Interviewer: The target is an archaeal DUF424 domain-containing protein: MPIRMKVYHRGKETLVAAADADLIGKTFREGKLKIEVGKFYEGDVVTEEAFLDHLKLATIGNFVGKETIDAAKRGGYASDDGVLWIGGVPHAQYVLMIG

The starting antibody Fv, numbered sequentially along each chain, is: VH: EVQLVESGGGLVQPGGSLRLSCAASGFTFSNSYMNWVRQAPGKGLEWVGEISSPGLGSTTHYAESVKGRFTISRDDSKNSLYLQMNSLKTEDTAVYYCARIGPFGPPVKVEGVSGDPWGQGTTVTVSS VL: DIVMTQTPLSLSVTPGQPASISCKSSQSLVLSGGLNFLNWVLQKPGQSPQRLIYEGSNRDSGVPDRFSGSGSGTDFTLKISRVEAEDVGVYYCMQRYELPTFGQGTKLEIK

Here is the predicted structure of the unmutated complex.
């Protein structure tokens, strides 16, 4: 499954938004919760290696989909504790620990 | 249900100190940028300062008008945000709001709930 | 600091008529990737501020579809297609491209 990735810079923040390619353009709901996998995630197709290389520079990671999150876990940027399942789709966030 | 509740406002003389609190509930406080915004009587909104999440080092930034006098802190075990105000001036008189305002919105959204909630405010009056 | 300039500062509108508020920033609010870091906030009389529009054009939860945001870069507009009595209050644009700053506010009243 290809990973789609988009990088955002604001001040000192670098956000890597990434999602499984087949989720782009979809919305997933469970109760009052929803995830919209819109243009925010609609970036370049990247290899796992390129994805993890960008995460080395990220202050925030925002991941949707099993393949993307499994890749983030292999790189140490996500863990099972941080995964939220909504409508059968997992989401996880990475936040750089500076202190 | 998302709530932000400020407390600790009151009357204080110039040169005095006051500590405001904001109790948060209904969202993941530890992943959030938290902010103080104030509104002087009859005036518009003025940003006071922010504190980043603990993961980003709980880094603070302040408006020039309060830098060196105000200190923002957070206690994530209590879901609480604080504003320590020292060397208060009459121009610090305002309603002080606590708000979640980060550089990026939360990726998981809750129906019926704003992505950037604001509290009801607490009033600080600095007067002789 | 990014200066946010609103026009007009005051509006008086007959119920059912449209209203439009302009917000101009001193520098671009667009990140690489196309996000606009411009929000609209409403403060109704006697109430705390509430977000209406985020990222330039997205309505926050519970905001009626008669409210719409548009624009990009430095020029942004909030439109109310048909003003209702409950829409009275002060409207602020604010940017989050860097440390937040607010416009001066636009007071909307019913004529």
């Amino acid at each position: 499954m290809p990973i789609r990735m988009k990088v955002y810079h604001r001040g000192k923040e670098t956000l890597v938004a990434a999602a499984d390619a087949d989720l782009i353009g979809k919305t997933f709901r469970e109760g009052k919760l929803k995830i919209e996998v819109g243009k925010f995630y609609e970036g370049d197709v990247v290899t796992e290696e390129a994805f993890l290389d960008h995460l080395k520079l990220a202050t925030i990671g925002n991941f949707v989909g099993k393949e993307t999150i499994d890749a983030a876990k292999r790189g140490g940027y996500a863990s099972d504790d941080g995964v939220l399942w909504i409508g059968g789709v997992p989401h996880a966030q990475y936040v750089l620990m500076i202190g | 249900e998302v709530q932000l509740v400020e407390s600790g406002g009151g009357l204080v003389q110039p040169g005095g100190s006051l500590r405001l609190s904001c109790a948060a509930s209904g969202f993941t406080f530890s992943n959030s940028y938290m902010n103080w915004v104030r509104q002087a009587p009859g005036k518009g909104l003025e940003w006071v300062g922010e504190i980043s999440s603990p993961g980003l080092g709980s880094t603070t930034h302040y408006a020039e008008s309060v830098k060196g006098r105000f200190t923002i802190s957070r206690d994530d075990s209590k879901n609480s945000l604080y504003l320590q105000m020292n060397s208060l001036k009459t121009e610090d008189t305002a309603v002080y709001y606590c708000a979640r305002i980060g550089p990026f919105g939360p990726p998981v959204k809750v129906e019926g709930v704003s992505g950037d909630p604001w509290g009801q405010g607490t009033t600080v009056t600095v007067s002789s | 600091d990014i200066v946010m300039t609103q026009t007009p500062l005051s509006l008086s509108v007959t119920p059912g008529q449209p209203a439009s508020i302009s917000c101009k920033s001193s520098q671009s609010l667009v990140l690489s990737g196309g996000l606009n870091f411009l929000n609209w906030v409403l403060q109704k009389p006697g109430q705390s501020p509430q977000r209406l529009i985020y990222e330039g054009s997205n309505r926050d939860s519970g905001v009626p579809d008669r409210f719409s945001g548009s624009g990009s870069g430095t020029d942004f507009t909030l439109k109310i297609s048909r003003v209702e009595a409950e829409d009275v209050g002060v409207y602020y644009c604010m940017q989050r491209y860097e440390l937040p700053t607010f416009g001066q506010g636009t007071k909307l009243e019913i004529k």

Designer: Every structure and outcome here comes from computation, not from measurement.

Interviewer: The first step pairs a heavy-chain edit with a light-chain edit, H:L56M+L:L31T. What happens?

Designer: The pair is predicted to boost binding greatly and becomes the working design. In CDR-H2, H:L56 rests against target T59, while methionine also reaches K12 and E13, plausibly because it is longer and more flexible. In CDR-L1, L:L31 packs against target H9, whereas threonine only grazes Y8 and H9. H:K109 loses its salt bridge to target E36. The contacts point toward methionine, but neither edit is tested alone.

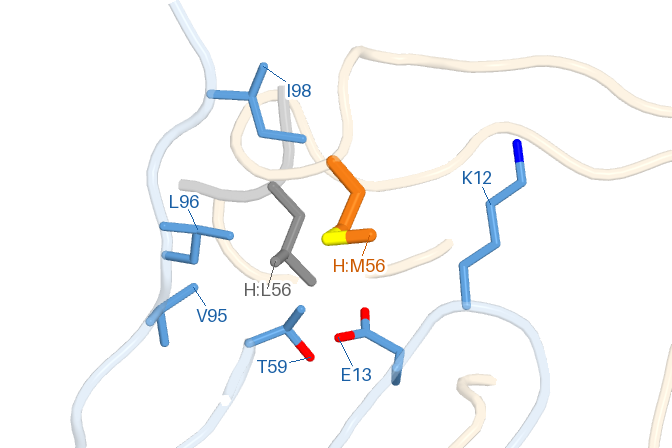
H:L56M near target K12, E13, T59, V95, L96 and I98, with the old side chain gray, the new one orange and target residues blue. Each close-up shows one of several predicted models, with close polar atoms joined by dashes; the description keeps to bonds found in a majority of the models.

Interviewer: What about H:V110R, in CDR-H3?

Designer: Predicted binding is about the same, so valine stays. It brushes target K32 and L33, while arginine lies more fully against L33, and the salt bridge from H:K109 to target E36 returns. These added contacts bring no evident benefit.

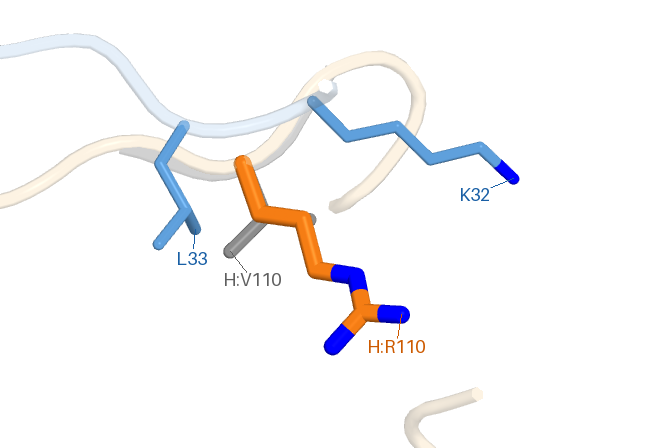
H:V110R beside target K32 and L33.

Interviewer: And L:S32D, in CDR-L1?

Designer: It is computed to be favorable and joins the working design. Serine has no lasting contact with the target, but aspartate hydrogen-bonds to target H9. A carboxylate is a good partner for a histidine NH, which probably explains the gain, even though H:F104 loses its packing against target E13.

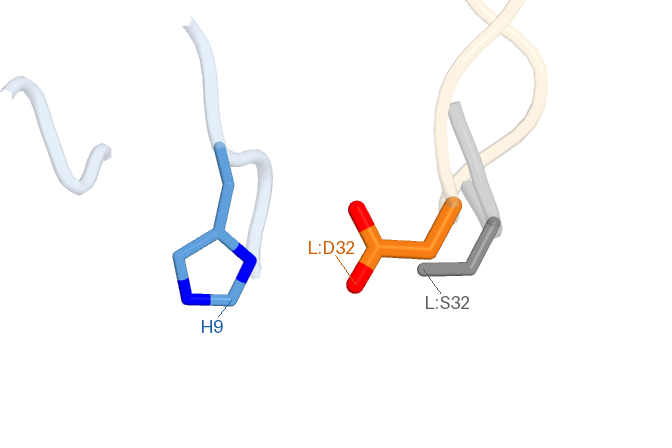
L:S32D beside target H9.

Interviewer: How does H:G57S+H:F104P fare?

Designer: It is predicted to destabilize the complex severely and is dropped. Beforehand, H:G57 skims target I98, and H:F104 in CDR-H3 nestles against target Y8, R10, L15 and I60. Afterward, the binder cannot be placed reliably, so its contacts are unknown. Proline removes the aromatic ring and constrains the backbone, a plausible cause, though losing glycine's flexibility may also matter.

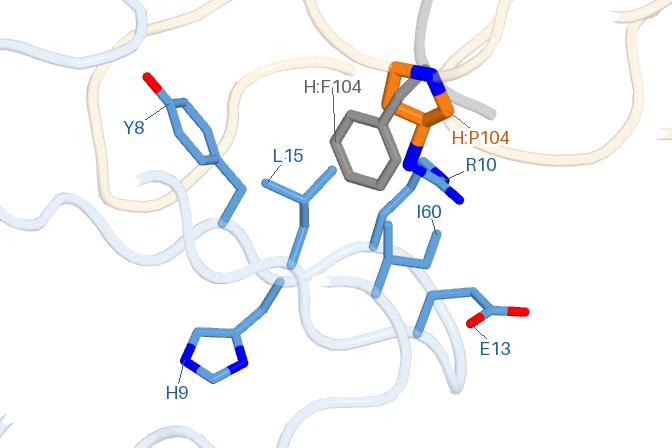
H:F104P among target Y8, H9, R10, E13, L15 and I60.

Interviewer: What does H:P107H do, further along that loop?

Designer: The variant is predicted to bind more weakly, so proline remains. Proline fits against target N62, H91 and Q93, while histidine makes only glancing contact with I35, Y41 and N62. H:F104 regains target E13, but that apparently cannot make up for the looser fit here.

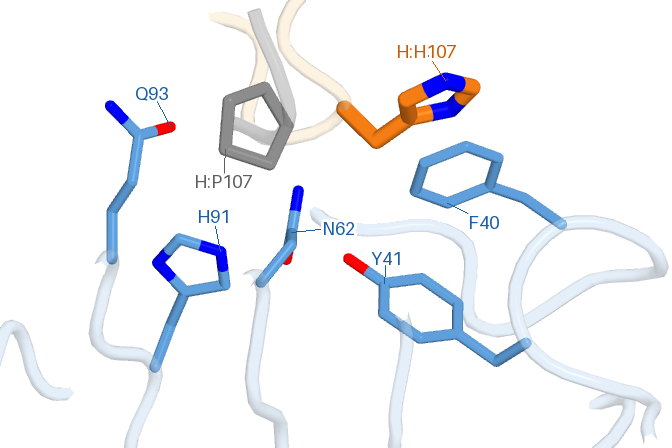
H:P107H among target F40, Y41, N62, H91 and Q93.

Interviewer: What comes of L:D32S+L:R96N?

Designer: The pair is computed to be neutral and is not adopted. Returning to serine gives up the hydrogen bond to target H9. In CDR-L3, asparagine keeps the backbone hydrogen bond to target R10 while removing a positive charge close to that arginine. Since aspartate is favorable alone, its loss may be offset by relief of repulsion.

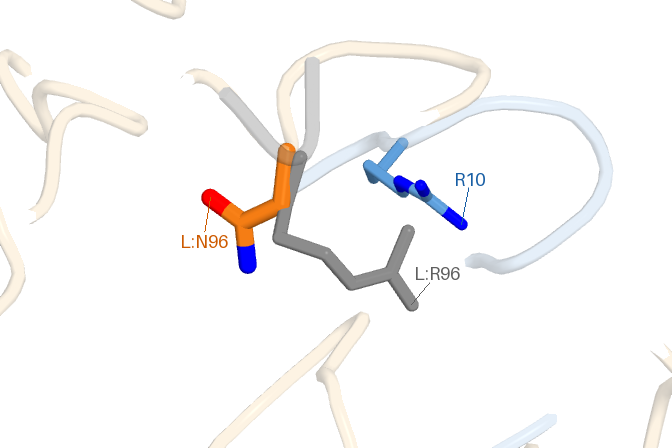
L:R96N beside target R10.

Interviewer: And H:G55S+L:Y97L?

Designer: Expected binding is essentially unchanged, and the working design stands. H:G55 lightly touches target L96, M97 and I98; serine packs against M97 and makes a backbone-to-backbone hydrogen bond with I98. L:Y97 grazes target R10, whereas leucine has a backbone hydrogen bond to it. H:M56 also gains target I98. The contacts don't explain why no gain follows.

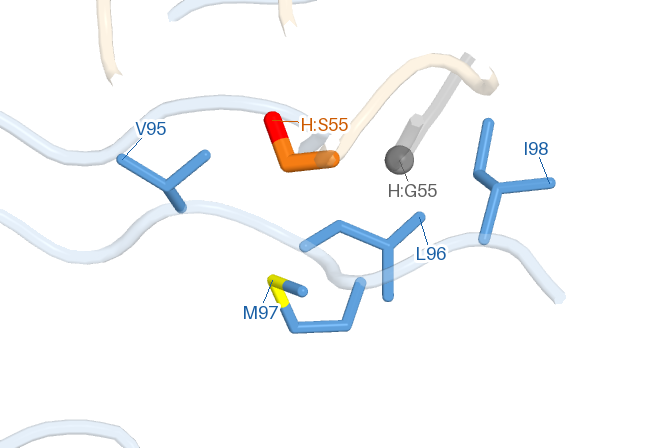
H:G55S alongside target V95, L96, M97 and I98.

Interviewer: What is the result of H:V110E+L:F37Y?

Designer: It is predicted to diminish binding, so neither edit is kept. Glutamate leans on target L33, which valine only brushes, and either ring at L:37 lies against target R10. H:P103 gains a backbone hydrogen bond to R10 as L:E98 loses its own. A carboxylate beside a hydrophobic leucine could be costly, but the tyrosine hydroxyl may contribute too.

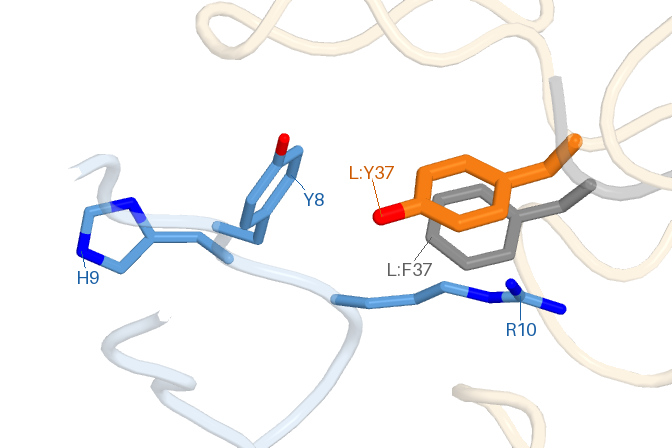
L:F37Y near target Y8, H9 and R10.

Interviewer: And that glutamate in another pairing, H:M56I+H:V110E?

Designer: This is expected to be a weaker binder and is set aside. Methionine spans target K12, E13 and T59, while the shorter, branched isoleucine keeps only E13. Glutamate again settles against target L33. Lost reach is a reasonable explanation, but glutamate appears in both unfavorable pairs, so the cause stays open.

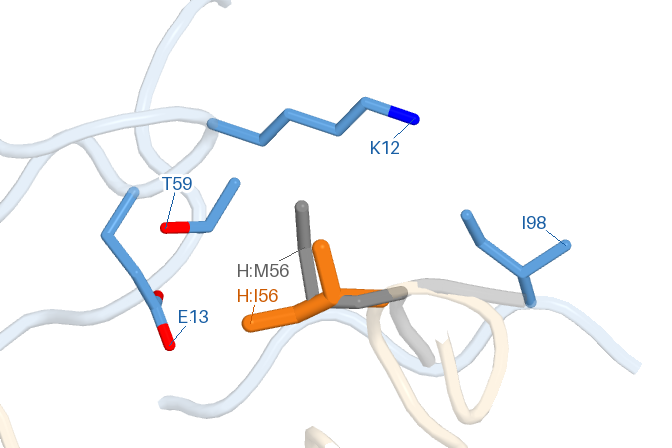
H:M56I near target K12, E13, T59 and I98.

Interviewer: How about H:G55I+L:T31A?

Designer: The pair is computed to be strongly unfavorable and is discarded. Isoleucine presses against target V95 and L96, replacing glycine's light touch on L96 through I98. Alanine loses threonine's faint contact with target H9. Those small changes hardly explain so large a drop. A side chain branched close to the backbone might strain CDR-H2, though the alanine cannot be ruled out.

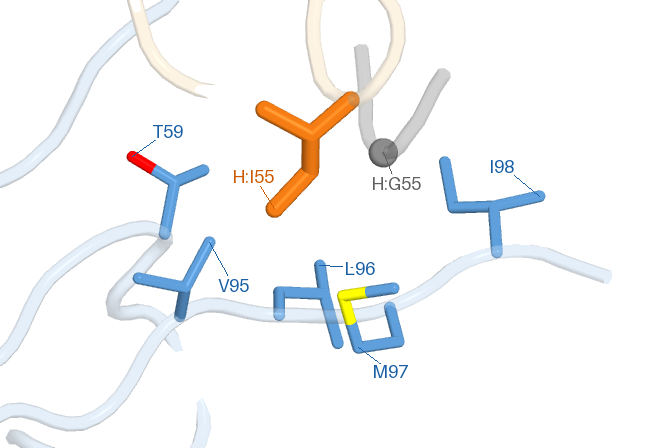
H:G55I near target T59, V95, L96, M97 and I98.

Interviewer: What happens with H:S53R+L:Y97L?

Designer: This step is predicted to stabilize the complex, and both edits enter the working design. H:S53 in CDR-H2 has no stable target partner. Arginine forms a salt bridge with target E13, hydrogen-bonds to the backbone of T59 and L96, and packs against V95. The leucine again turns a light contact with target R10 into a backbone hydrogen bond. Because it also appears in an earlier neutral pair, arginine is the likelier contributor, with a long chain that carries positive charge and hydrogen-bond donors to partners beyond serine's reach.

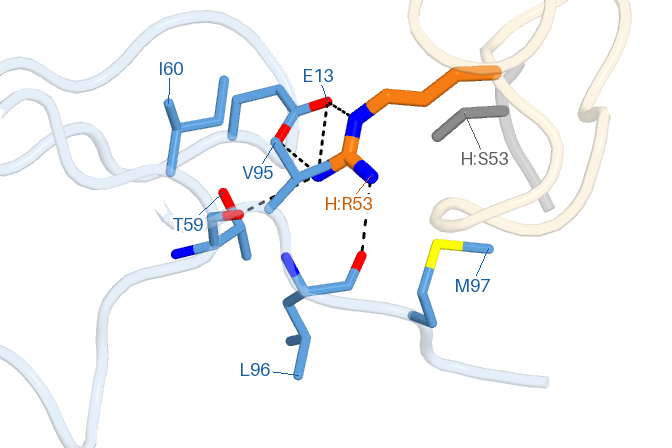
H:S53R among target E13, T59, I60, V95, L96 and M97.

Interviewer: What does H:P107Q give?

Designer: It is predicted to bind about as tightly, and proline is retained. Glutamine keeps target N62 and trades H91 and Q93 for F40. Meanwhile L:L35 loses target F40, and L:R96 no longer sits close to target R10. Flexible glutamine may find an alternative fit that histidine's ring cannot.

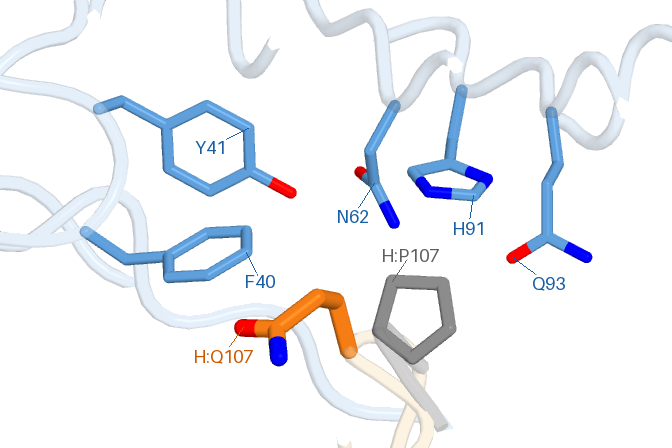
H:P107Q among target F40, Y41, N62, H91 and Q93.

Interviewer: And H:G55H+L:F37W?

Designer: Computed binding holds level, so the working design stays as it is. Histidine rests on target M97, which glycine only skims, and tryptophan covers target Y8 as well as R10. H:F104 gains target F40, while H:R53 loses target V95. Both sites seem able to accept these larger rings, at least together.

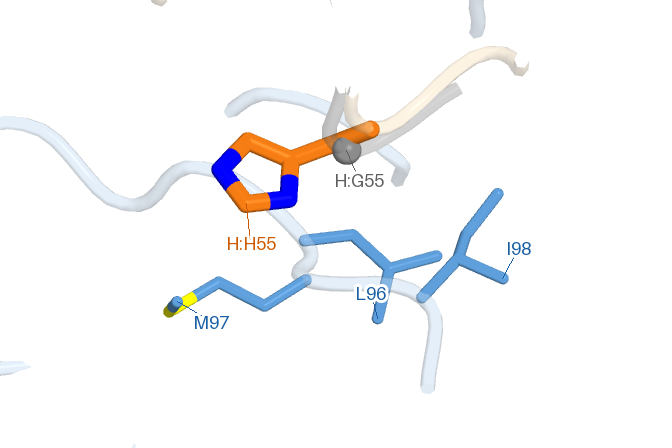
H:G55H alongside target L96, M97 and I98.

Interviewer: What follows from H:Y33V+H:R53A?

Designer: The pair is predicted to diminish binding and is not carried forward. H:Y33 in CDR-H1 hydrogen-bonds to and packs against target E13, the salt-bridge partner of H:R53. Neither valine nor alanine maintains any target contact. H:M56 also loses target K12 and E13, and H:P107 loses target Q93. This suggests that the network around E13 matters, without separating the two edits.

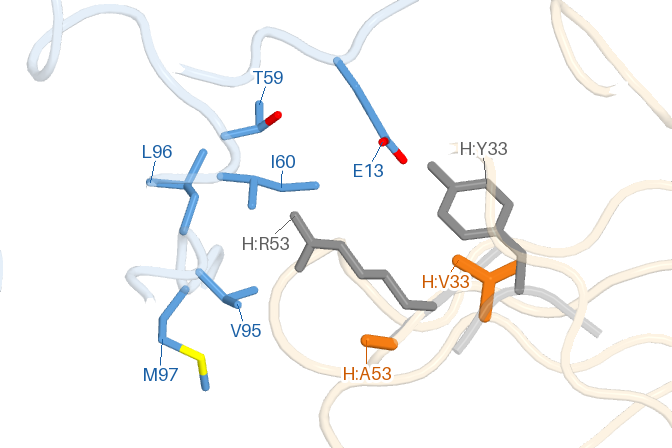
H:Y33V+H:R53A near target E13, T59, I60, V95, L96 and M97.

Interviewer: How does H:F104I turn out?

Designer: It is expected to be a weaker binder, so phenylalanine stays. The ring contacts target Y8, R10 and L15, but isoleucine reaches only L15, and H:P107 loses target Q93. Hydrophobicity alone seems insufficient; a broad, flat ring probably suits the neighboring tyrosine and arginine better.

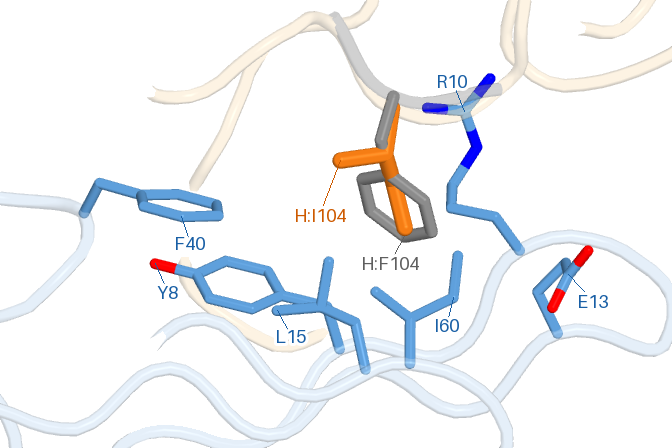
H:F104I among target Y8, R10, E13, L15, F40 and I60.

Interviewer: What about H:V110Y?

Designer: It is computed to be unfavorable and is left out. Tyrosine packs against target L33 more than valine does. Next door, H:K109 regains its salt bridge to target E36 but stops packing against K34, and H:P107 loses target Q93. Since arginine is tolerated here, the rigid ring may be shifting the loop in a way that a flexible side chain avoids.

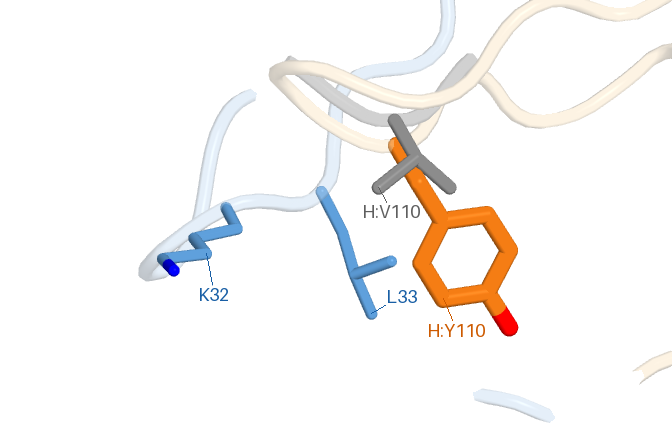
H:V110Y beside target K32 and L33.

Interviewer: And H:Y33L+H:G55L?

Designer: The pair is predicted to destabilize the complex, and the working design is unchanged. H:L33 lacks tyrosine's hydroxyl and loses both the hydrogen bond and the packing with target E13. H:L55 lies firmly along target L96, M97 and I98, which glycine only grazes, while H:R53 loses target V95. Both steps that remove the tyrosine are unfavorable, which hints at its value, although neither isolates it.

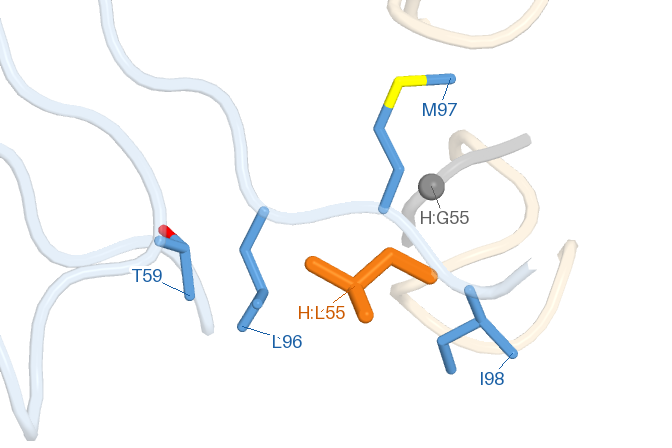
H:G55L near target T59, L96, M97 and I98.

Interviewer: What is the effect of H:K109Q+H:V110Y?

Designer: The variant is predicted to bind more weakly and is not kept. Glutamine preserves the backbone-to-backbone hydrogen bond with target K34 but loses lysine's packing there. Tyrosine again presses on target L33. It is already unfavorable alone, so the share due to glutamine is unclear.

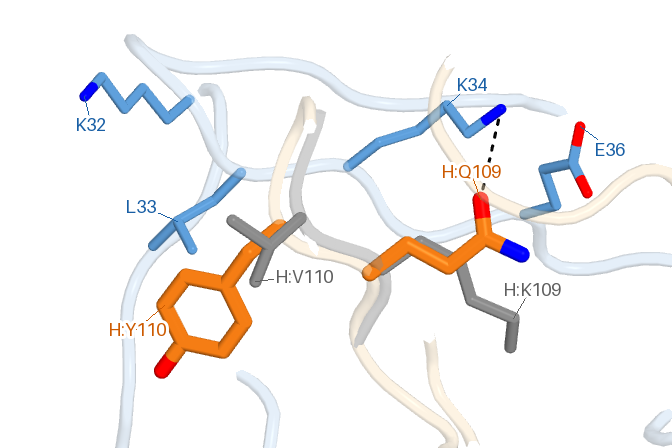
H:K109Q+H:V110Y alongside target K32, L33, K34 and E36.

Interviewer: Which design comes out best overall?

Designer: The one carrying H:S53R+H:L56M+L:L31T+L:S32D+L:Y97L. It is predicted to bind far more tightly than the start, and its interface is modelled with confidence. Its sequence is: VH: EVQLVESGGGLVQPGGSLRLSCAASGFTFSNSYMNWVRQAPGKGLEWVGEISRPGMGSTTHYAESVKGRFTISRDDSKNSLYLQMNSLKTEDTAVYYCARIGPFGPPVKVEGVSGDPWGQGTTVTVSS VL: DIVMTQTPLSLSVTPGQPASISCKSSQSLVTDGGLNFLNWVLQKPGQSPQRLIYEGSNRDSGVPDRFSGSGSGTDFTLKISRVEAEDVGVYYCMQRLELPTFGQGTKLEIK

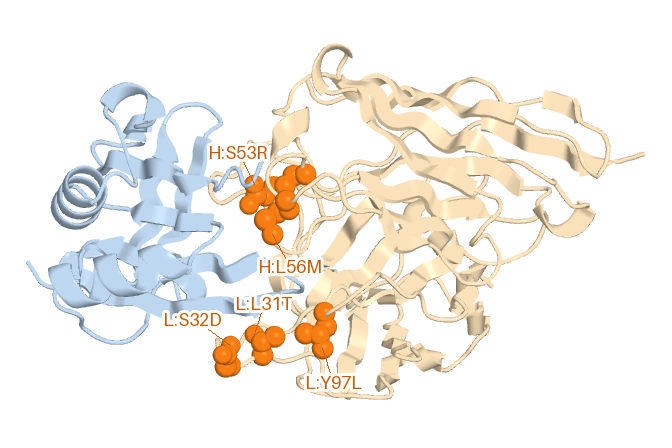
The whole final complex, with the target pale blue, the binder pale orange and side chains that differ from the start as orange spheres.

Interviewer: So what does this target want from a binder?

Designer: The predictions favor surrounding target E13 with a long, positive side chain at H:53, a hydrogen-bonding tyrosine at H:33 and a flexible methionine at H:56, though all of that evidence comes from paired edits. Single edits support an aromatic ring at H:104, against target Y8, R10 and L15, and aspartate at L:32. Its hydrogen bond to target H9 appears when it is introduced but is not among the final design's main contacts.

In CDR-H3, proline or glutamine suits H:107, and valine or arginine suits H:110. H:V108, never edited, sits against target L33, L84, I86 and H91, while H:K109 and H:E111 pair with the backbone of target K34 and K32. The light chain adds hydrophobic packing from L:L35 on target Y8 and F40, and holds target R10 with an aromatic ring at L:37 and backbone hydrogen bonds from CDR-L3.

The predictions disfavor isoleucine at H:104, histidine at H:107 and tyrosine at H:110. Less certainly, because they come in pairs, proline at H:104, glutamate at H:110 and isoleucine or leucine at H:55 are also worth avoiding. Extra contact at H:55 or H:110 never accompanies a predicted gain, so the predictions favor matching the chemistry around target E13 and H9 while preserving the fit of CDR-H3.